Replacements in an antibody Fv against RalGPS1

The starting antibody Fv covered the face of a helix, and the loop leading into it, on a mammalian RalGPS1-like protein. This surface has a hydrophobic middle flanked by positive charges. Nothing was assayed: all structures and effects on binding are a model's predictions.

Target sequence: MEGPLRRKTLLKEGRKPALASWSRYWVILSGSTLLYYGAKSLRGTDRKHYKSTPGKKVSIVGWMVQLPDDPEHPDIFQLNNPEKGNVYKFQTGSRFHAILWHKHLDDACKSNRPQ

Starting Fv: VH: EVQLQESGPSLVKPSQTLSLTCSVTGDSVSSDVWSWIRKFPGNKLEYMGYIYISGSSDYHPSLKSRISITRDTSKNQHYLQLSSVTTEDTATYYCANLTLQYWGEGTLVTVSA VL: DIVLTQSPATLSVTPGDSVSLSCRASQSVYNYLHWYQQKSHESPRLLIKYTSTLESGIPSRFSGSGSGTDFTLSINSVETEDFGMYFCQQTGQDPLTFGGGTKLEIK

Predicted structure:
């Protein structure tokens, strides 16, 4: 699963950050690992508008993903690291893609969990 | 291999509720997102809605007042209900996964007095 | 709602011909445009996803191009099994919508 996403940090270690803004990434979900490729330009959604090497690599095993029922922002999902109290909001561009990302991320968050 | 099969009545009277079943084999109904699509006479396709992993559903706005998509995980099935049907609901109904990669065989439903 | 307009409505060709089918969106759908084939007595089959990505198991004679509002499905050297309906579908904006289809038929 991969594609362009915008990310905003809502909570960092349980606390609201002083400045929260949207950052653009090309994101690849490989197994249970998220790879973030930073944007090279202000616009553009093709892979070429993003860096060729990942700036961030994160395991999401044990994280939680939520699909909020927000009619004003139907294209978002939230990803939560409960151990550290980090909460991220992602903007996908459509309700369809929010659901598709939620499906894949939910599987990835649970991939190594005990039954 | 994921396989999908629609079932239900082929004839429904106006004002009744159209009820269809999609039987899923090769995957769990609770581990994926499932959708309903219909094809009208004249080859017009309409995406109706879907049910996602949590069991919640989203619907095409034009159908929202009379559509319900639900599931039964013990039977590995999901269901379409469309209330207050008219002859304009006559169509072939398909179930599919979210990305429309896997489709059922389709079932023709005729709404007629 | 995004309207997808497919043209031509019907395309009559001889096997071996190369053809192009058009899909136009009323607003930009970026690259979130997908192509389906439906043969007589069959269910729709996904051919191309995200404008140009060929679905697994689909012959390489099929290809897709375009962006934004203008998209093309190309079939290089049409084979007899290719006759049927072709639909475009967008996932760039809710609600999801399909084009009206192009019928590819034998001349």
């Amino acid at each position: 699963m991969e594609g362009p996403l915008r990310r905003k940090t809502l909570l960092k270690e349980g606390r609201k950050p002083a400045l929260a803004s949207w950052s653009r990434y090309w994101v690849i979900l490989s197994g249970s690992t998220l790879l973030y490729y930073g944007a090279k330009s202000l616009r553009g959604t093709d892979r070429k508008h993003y860096k060729s090497t990942p700036g961030k690599k994160v395991s999401i095993v044990g994280w939680m993903v939520q699909l909020p029922d927000d009619p004003e922002h139907p294209d978002i999902f939230q990803l939560n690291n409960p151990e550290k109290g980090n909460v991220y909001k992602f903007q996908t561009g459509s309700r369809f893609h929010a659901i598709l990302w939620h499906k894949h991320l939910d599987d990835a968050c649970k991939s190594n969990r005990p039954q | 291999e994921v396989q999908l099969q629609e079932s239900g009545p082929s004839l429904v009277k106006p004002s009744q509720t159209l009820s269809l079943t999609c039987s899923v084999t090769g995957d769990s109904v609770s581990s994926d997102v499932w959708s309903w699509i219909r094809k009208f006479p004249g080859n017009k396709l309409e995406y109706m809605g879907y049910i996602y992993i949590s069991g919640s559903s989203d619907y095409h706005p034009s159908l929202k007042s009379r559509i319900s998509i639900t599931r039964d995980t013990s039977k590995n099935q999901h269901y379409l209900q469309l209330s207050s049907v008219t002859t304009e609901d006559t169509a072939t109904y398909y179930c599919a996964n979210l990305t429309l990669q896997y489709w059922g065989e389709g079932t023709l439903v005729t709404v007629s007095a | 709602d995004i309207v997808l307009t497919q043209s031509p409505a019907t395309l009559s060709v001889t096997p071996g011909d190369s053809v192009s089918l058009s899909c136009r969106a009323s607003q930009s759908v970026y690259n979130y445009l997908h192509w389906y084939q439906q043969k007589s007595h069959e269910s729709p089959r996904l051919l191309i996803k995200y404008t140009s990505t060929l679905e697994s198991g689909i012959p390489s004679r099929f290809s897709g191009s375009g962006s934004g509002t203008d998209f093309t499905l190309s079939i290089n050297s049409v084979e007899t099994e290719d006759f049927g309906m072709y639909f475009c579908q967008q996932t760039g904006q809710d609600p999801l919508t399909f084009g009206g289809g192009t019928k590819l038929e034998i001349k």

Numbering is sequential along each chain. Antibody residues are marked heavy or light, and unmarked residues belong to the target. At the start, the Fv lay against Phe96, Ile99 and Leu100, while heavy Asp58 and heavy Asp32 formed salt bridges with Arg95 and Lys103, respectively.

1. The first mutant combined heavy V33I/L98F with light N31S. Heavy Val33 had rested on Ile99 and heavy Leu98 on Phe96 and Leu100, while light Asn31 had no stable contact. Predicted affinity was higher, making this the running best. Heavy Phe98 also reached Ile99, heavy Ile33 shifted to Lys103, and light Ser31 grazed Asp46, though the heavy Asp32 salt bridge was lost. An aromatic ring plausibly covered the hydrophobic patch better, but no replacement was tested alone.

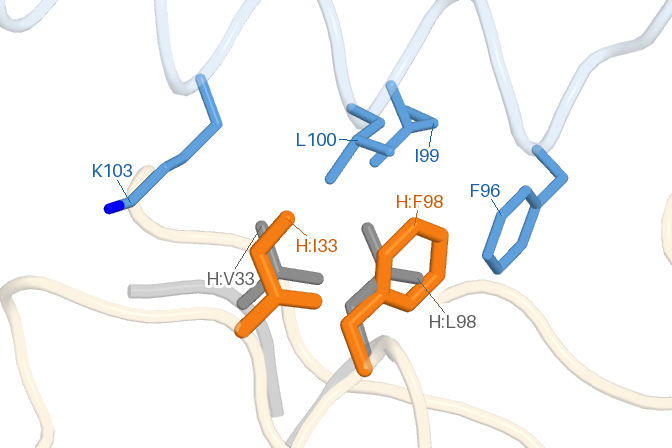
Heavy V33I/L98F beside Phe96, Ile99, Leu100 and Lys103, with old side chains gray, new ones orange and target residues blue. These views use one predicted model apiece and draw its polar contacts as dashes; the description keeps to bonds found in a majority of the models.

2. Next came heavy I53Y with light S31N/G92N. Heavy Ile53 had leaned on Lys103, light Ser31 had grazed Asp46, and light Gly92 had skimmed Gly93 and Ser94. The modelled interaction got much weaker. Heavy Tyr53 hydrogen-bonded to His102 and both asparagines made only faint contact, while heavy Ile33 lost Lys103 and heavy Thr99 lost Leu100. The added bulk may have unsettled the fit.

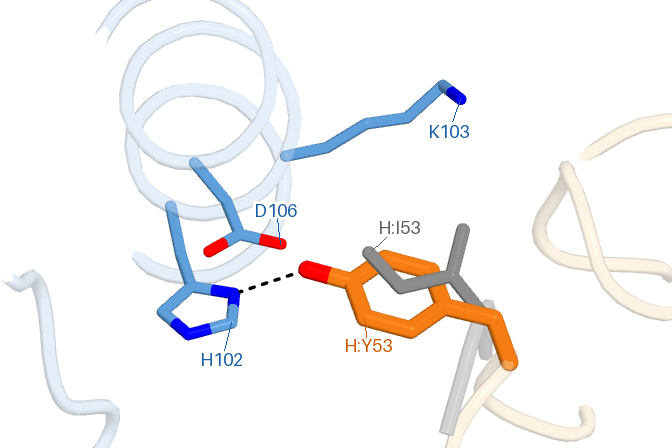
Heavy I53Y near His102, Lys103 and Asp106.

3. Heavy D32N/I33V was paired with light G92S. Heavy Ile33 had lain against Lys103, which heavy Asp32 only brushed, and light Gly92 had skimmed Gly93 and Ser94. The predicted effect was negative. Heavy Val33 scarcely reached Ile99, and the other new residues stayed as loosely engaged as before. Losing both packing and a negative charge near Lys103 could account for this.

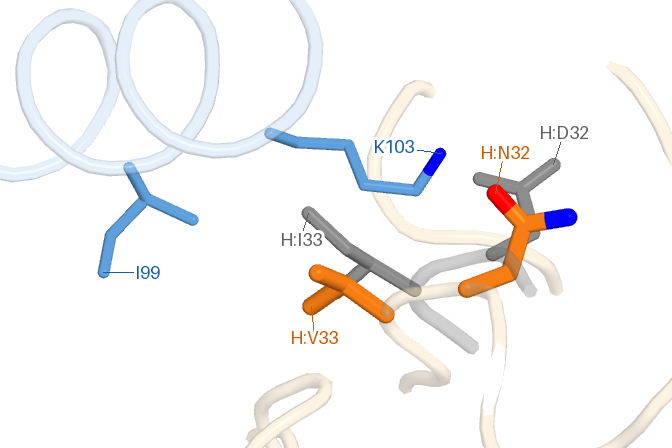
Heavy D32N/I33V with Ile99 and Lys103.

4. Light Y30G removed a CDR-L1 ring that had just brushed Thr45. Predicted affinity was essentially unchanged, and the running best stayed. The glycine made no lasting contact, while light Tyr32 gained a hydrogen bond to the Thr92 backbone. The ring apparently contributed little.

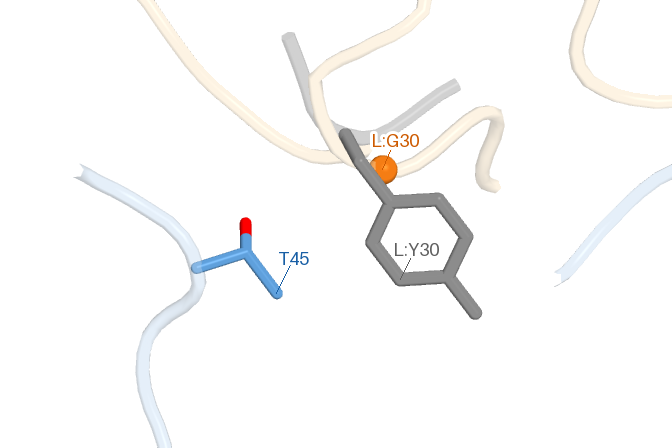
Light Y30G next to Thr45.

5. Heavy I33M replaced the isoleucine resting on Lys103. The modelled interaction got weaker. Methionine reached Ile99 as well as Lys103, so lost contact was not the explanation. Its flexible chain may have cost more to hold in place than a compact, branched one.

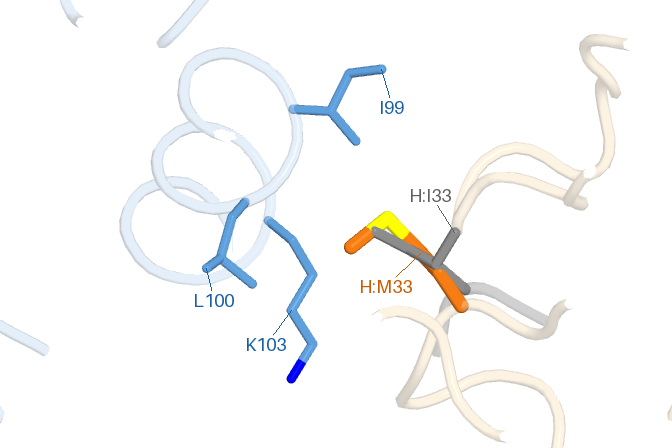
Heavy I33M with Ile99, Leu100 and Lys103.

6. Light T51I changed a CDR-L2 threonine with no stable target contact. The predicted effect was positive, and the mutant became the running best. The isoleucine only grazed Asp46, but light Tyr32 now lay against Ser94 and hydrogen-bonded to the Thr92 backbone. The benefit may have been indirect, with a larger nonpolar side chain helping to seat the neighboring loop.

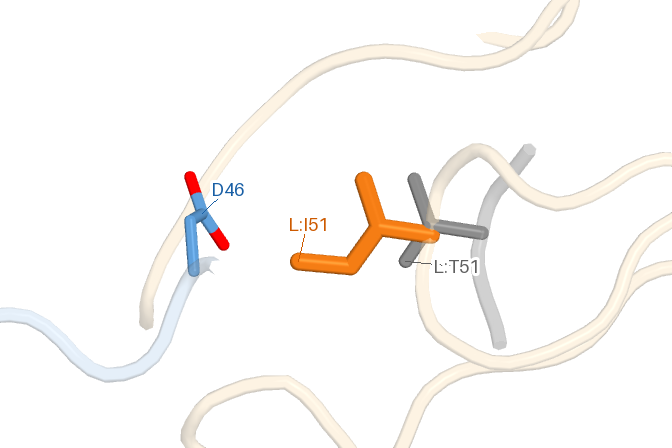
Light T51I next to Asp46.

7. Heavy T99W came with light I51S. The threonine had sat against Leu100, and the isoleucine had grazed Asp46. Predicted affinity was far lower. The model could not place the Fv with confidence, so no new contacts could be read. Tryptophan may have been too large beside the helix, although the serine also removed the newly adopted isoleucine.

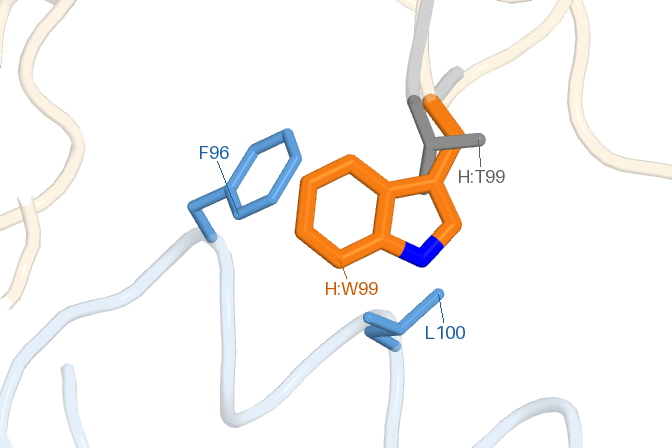
Heavy T99W with Phe96 and Leu100.

8. Light P95S altered a CDR-L3 proline that had no persistent contact with the target. The predicted effect was negative. Serine made none either, and light Tyr32 slipped off Ser94. Proline at this position commonly fixes the shape of CDR-L3, so its value was probably structural.

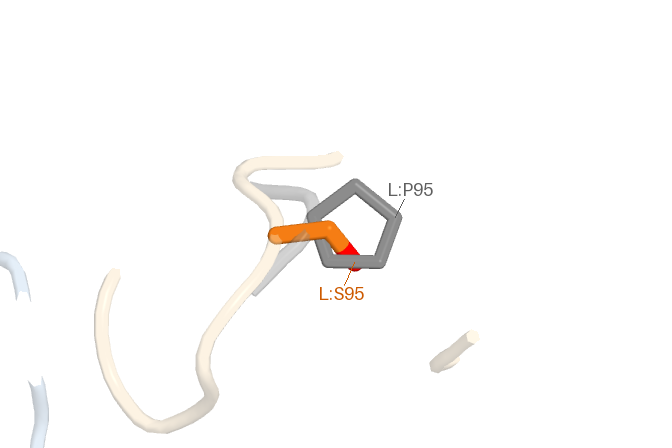
Light P95S, with no target residue near enough to draw.

9. Heavy I33V was combined with light I51A/G92N. Heavy Ile33 had rested on Lys103, light Ile51 had grazed Asp46, and light Gly92 had skimmed Gly93 and Ser94. The modelled interaction became much weaker. Heavy Val33 moved to Ile99, light Ala51 lost contact, and light Asn92 stayed peripheral. Heavy Tyr52 traded His102 for Arg95, and light Tyr32 lost its bond to Thr92. Shortening both isoleucines may have shifted the Fv, though the asparagine could share the blame.

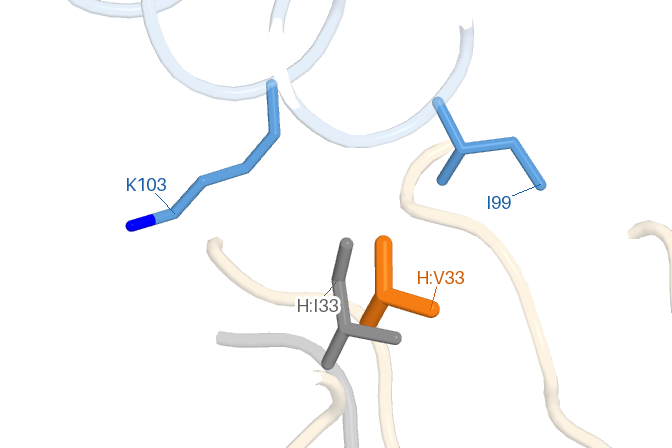
Heavy I33V with Ile99 and Lys103.

10. Heavy T99S took a methyl group off the CDR-H3 residue lying against Leu100. Predicted affinity was higher, giving a new running best. Serine kept that contact, heavy Asp32 regained its salt bridge to Lys103, and light Ser31 settled on Thr45, although some contacts with His97 and His102 were lost. A smaller side chain probably let the helix sit more comfortably.

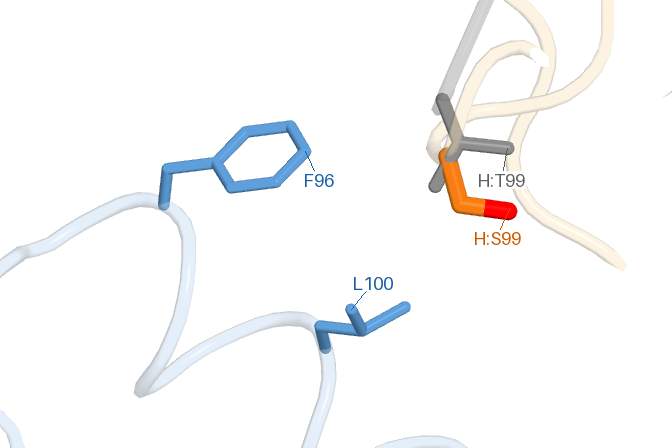
Heavy T99S with Phe96 and Leu100.

11. In light Y30G/G92T, the outgoing tyrosine had by now been resting on Pro4 and Thr45, and the outgoing glycine had skimmed Gly93 and Ser94. The modelled interaction got stronger, and both replacements joined the running best. Light Gly30 only brushed Thr45 and light Thr92 remained at the margin, so the contacts did not explain the gain. Light Y30G alone had been neutral, which hints at the threonine, but that was in an earlier background.

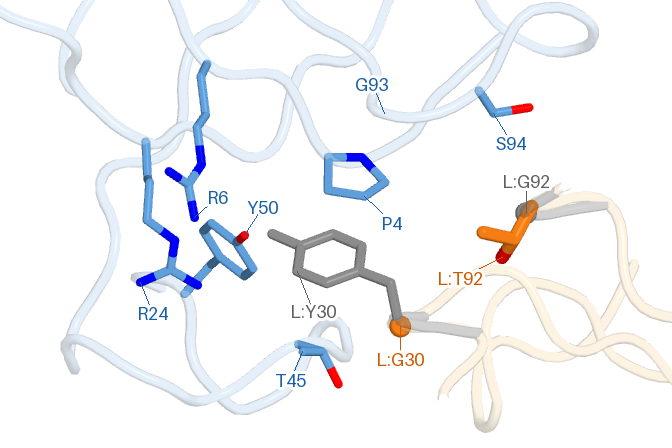
Light Y30G/G92T with target residues including Pro4, Thr45, Gly93 and Ser94.

12. Light T92I replaced the threonine at the edge of Gly93 and Ser94. The predicted effect was neutral, and the threonine was kept. Isoleucine made the same faint contact. Both side chains are beta-branched, so shape may have mattered more than the hydroxyl.

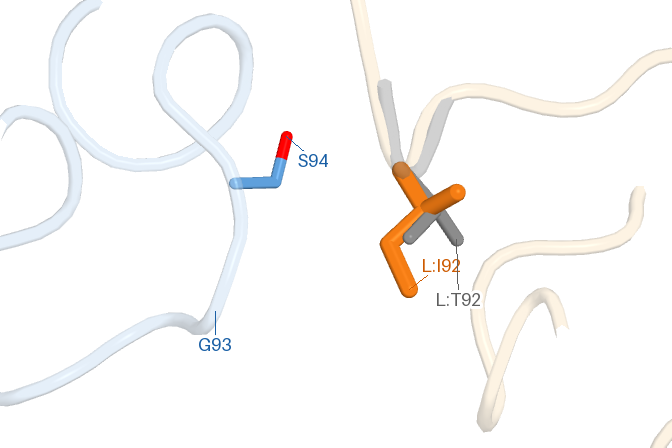
Light T92I beside Gly93 and Ser94.

13. Heavy D32S was tried with light Y32Q. The aspartate had formed a salt bridge with Lys103, and the tyrosine had covered Pro4, Thr92, Ser94 and His97 while bonding to the Thr92 backbone. The predicted effect was strongly negative. Heavy Ser32 hardly reached Lys103. Light Gln32 hydrogen-bonded to Ser94 and His97 but covered less surface, and contacts with Glu2, Thr45 and Leu100 fell away elsewhere. The new bonds apparently could not make up for losing a ring and a charge pair together.

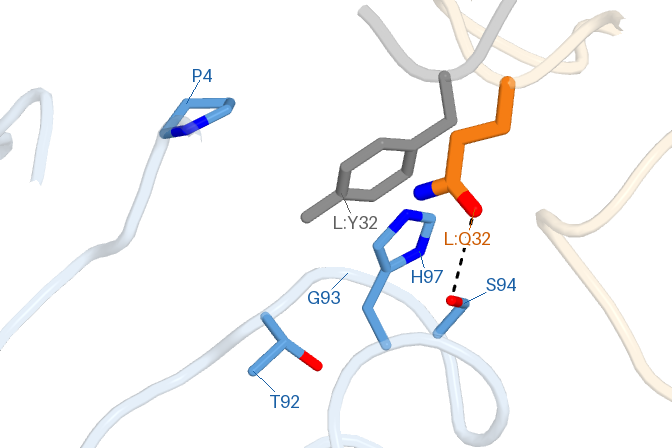
Light Y32Q among Pro4, Thr92, Gly93, Ser94 and His97.

14. Heavy I53E put an acid in place of the CDR-H2 isoleucine leaning on Lys103. Predicted affinity stayed about level, and the running best was retained. Glutamate formed a salt bridge with Lys103, but heavy Asp32 lost its own, and the new charge lay close to Asp107. One ion pair seemingly just substituted for another, with some repulsion added.

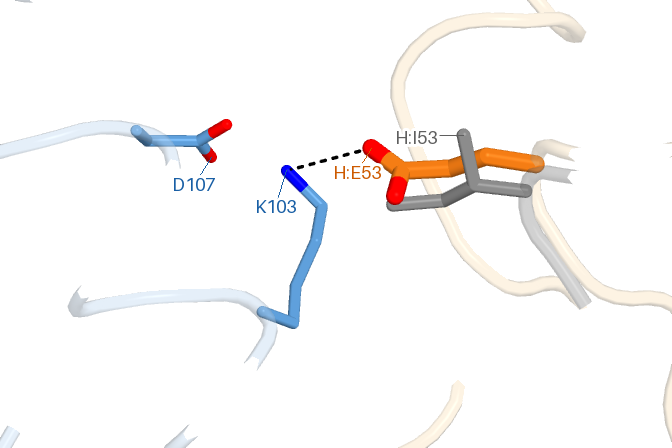
Heavy I53E with Lys103 and Asp107.

15. In light V29I/S31N/I51A, the original valine had no stable contact, the serine had rested on Thr45, and the isoleucine had lain against Asp46. Predicted affinity fell sharply. Light Ile29 and light Ala51 held no contact, and light Asn31 merely brushed Pro4, Trp26, Thr45 and Asp46. The heavy chain also lost its Lys103 salt bridge and some packing on Leu100, suggesting that a poorer light-chain fit spread across the interface.

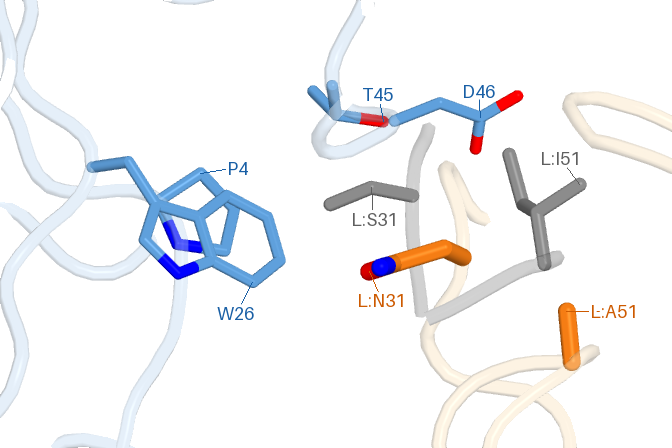
Light S31N/I51A near Pro4, Trp26, Thr45 and Asp46.

16. Light K49E reversed the charge of a framework lysine that had formed a salt bridge with Glu2. The modelled interaction got weaker. The glutamate made no lasting contact, as expected of an acid facing another acid.

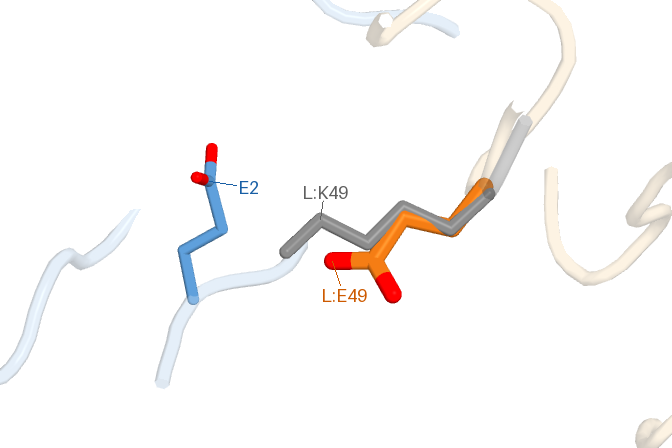
Light K49E with Glu2.

17. Heavy S99T restored the methyl group on the residue against Leu100. Predicted affinity was lower. Threonine also reached Phe96 and heavy Tyr52 engaged His102, but light Lys49 lost Glu2 and light Tyr32 lost Pro4. This agreed with mutant 10: extra bulk here seemed to favor a less productive seating of the Fv.

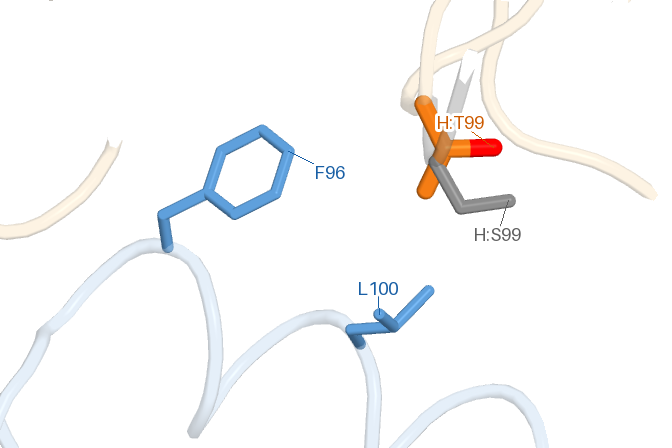
Heavy S99T with Phe96 and Leu100.

The best design overall was mutant 11, carrying heavy V33I/L98F/T99S and light Y30G/N31S/T51I/G92T. Its predicted affinity was far higher than that of the starting Fv, and its interface was modelled with confidence.

Final Fv: VH: EVQLQESGPSLVKPSQTLSLTCSVTGDSVSSDIWSWIRKFPGNKLEYMGYIYISGSSDYHPSLKSRISITRDTSKNQHYLQLSSVTTEDTATYYCANFSLQYWGEGTLVTVSA VL: DIVLTQSPATLSVTPGDSVSLSCRASQSVGSYLHWYQQKSHESPRLLIKYISTLESGIPSRFSGSGSGTDFTLSINSVETEDFGMYFCQQTTQDPLTFGGGTKLEIK

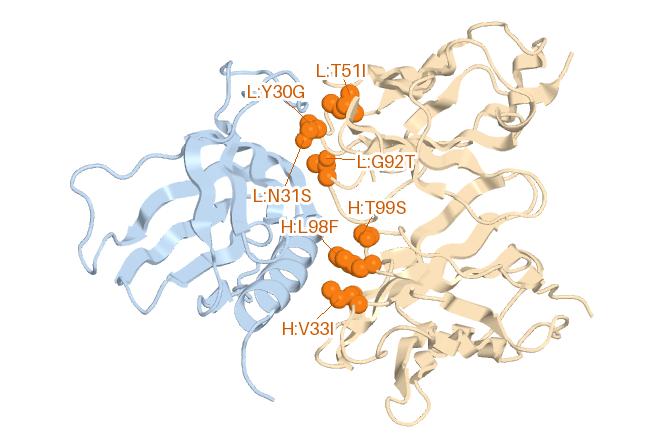
The final complex, with the target pale blue, the Fv pale orange and side chains that differ from the start as orange spheres.

On the helix, the predictions favored nonpolar cover for Phe96, Ile99 and Leu100, supplied by heavy Phe98, heavy Tyr50, heavy Tyr52 and light Leu96, with a small serine at heavy 99. Lys103 was best served by isoleucine at heavy 33 and a nearby acid, heavy Asp32. On the other side, light Tyr32 and light Tyr50 spread their rings across Pro4 and His97, light Thr91 hydrogen-bonded to Ser94 and His97, and Glu2 called for a positive charge at light 49. The predictions also favored isoleucine at light 51, proline at light 95 and, less certainly, serine at light 31 and a beta-branched residue at light 92.

They argued against extra bulk at heavy 99, methionine at heavy 33 and an acid facing Glu2. Shortening light Ile51, putting asparagine at light 31 or 92, and removing the light Tyr32 ring also fared badly, though only in combination with other replacements. New hydrogen bonds or salt bridges brought no predicted gain when existing ones were lost in exchange.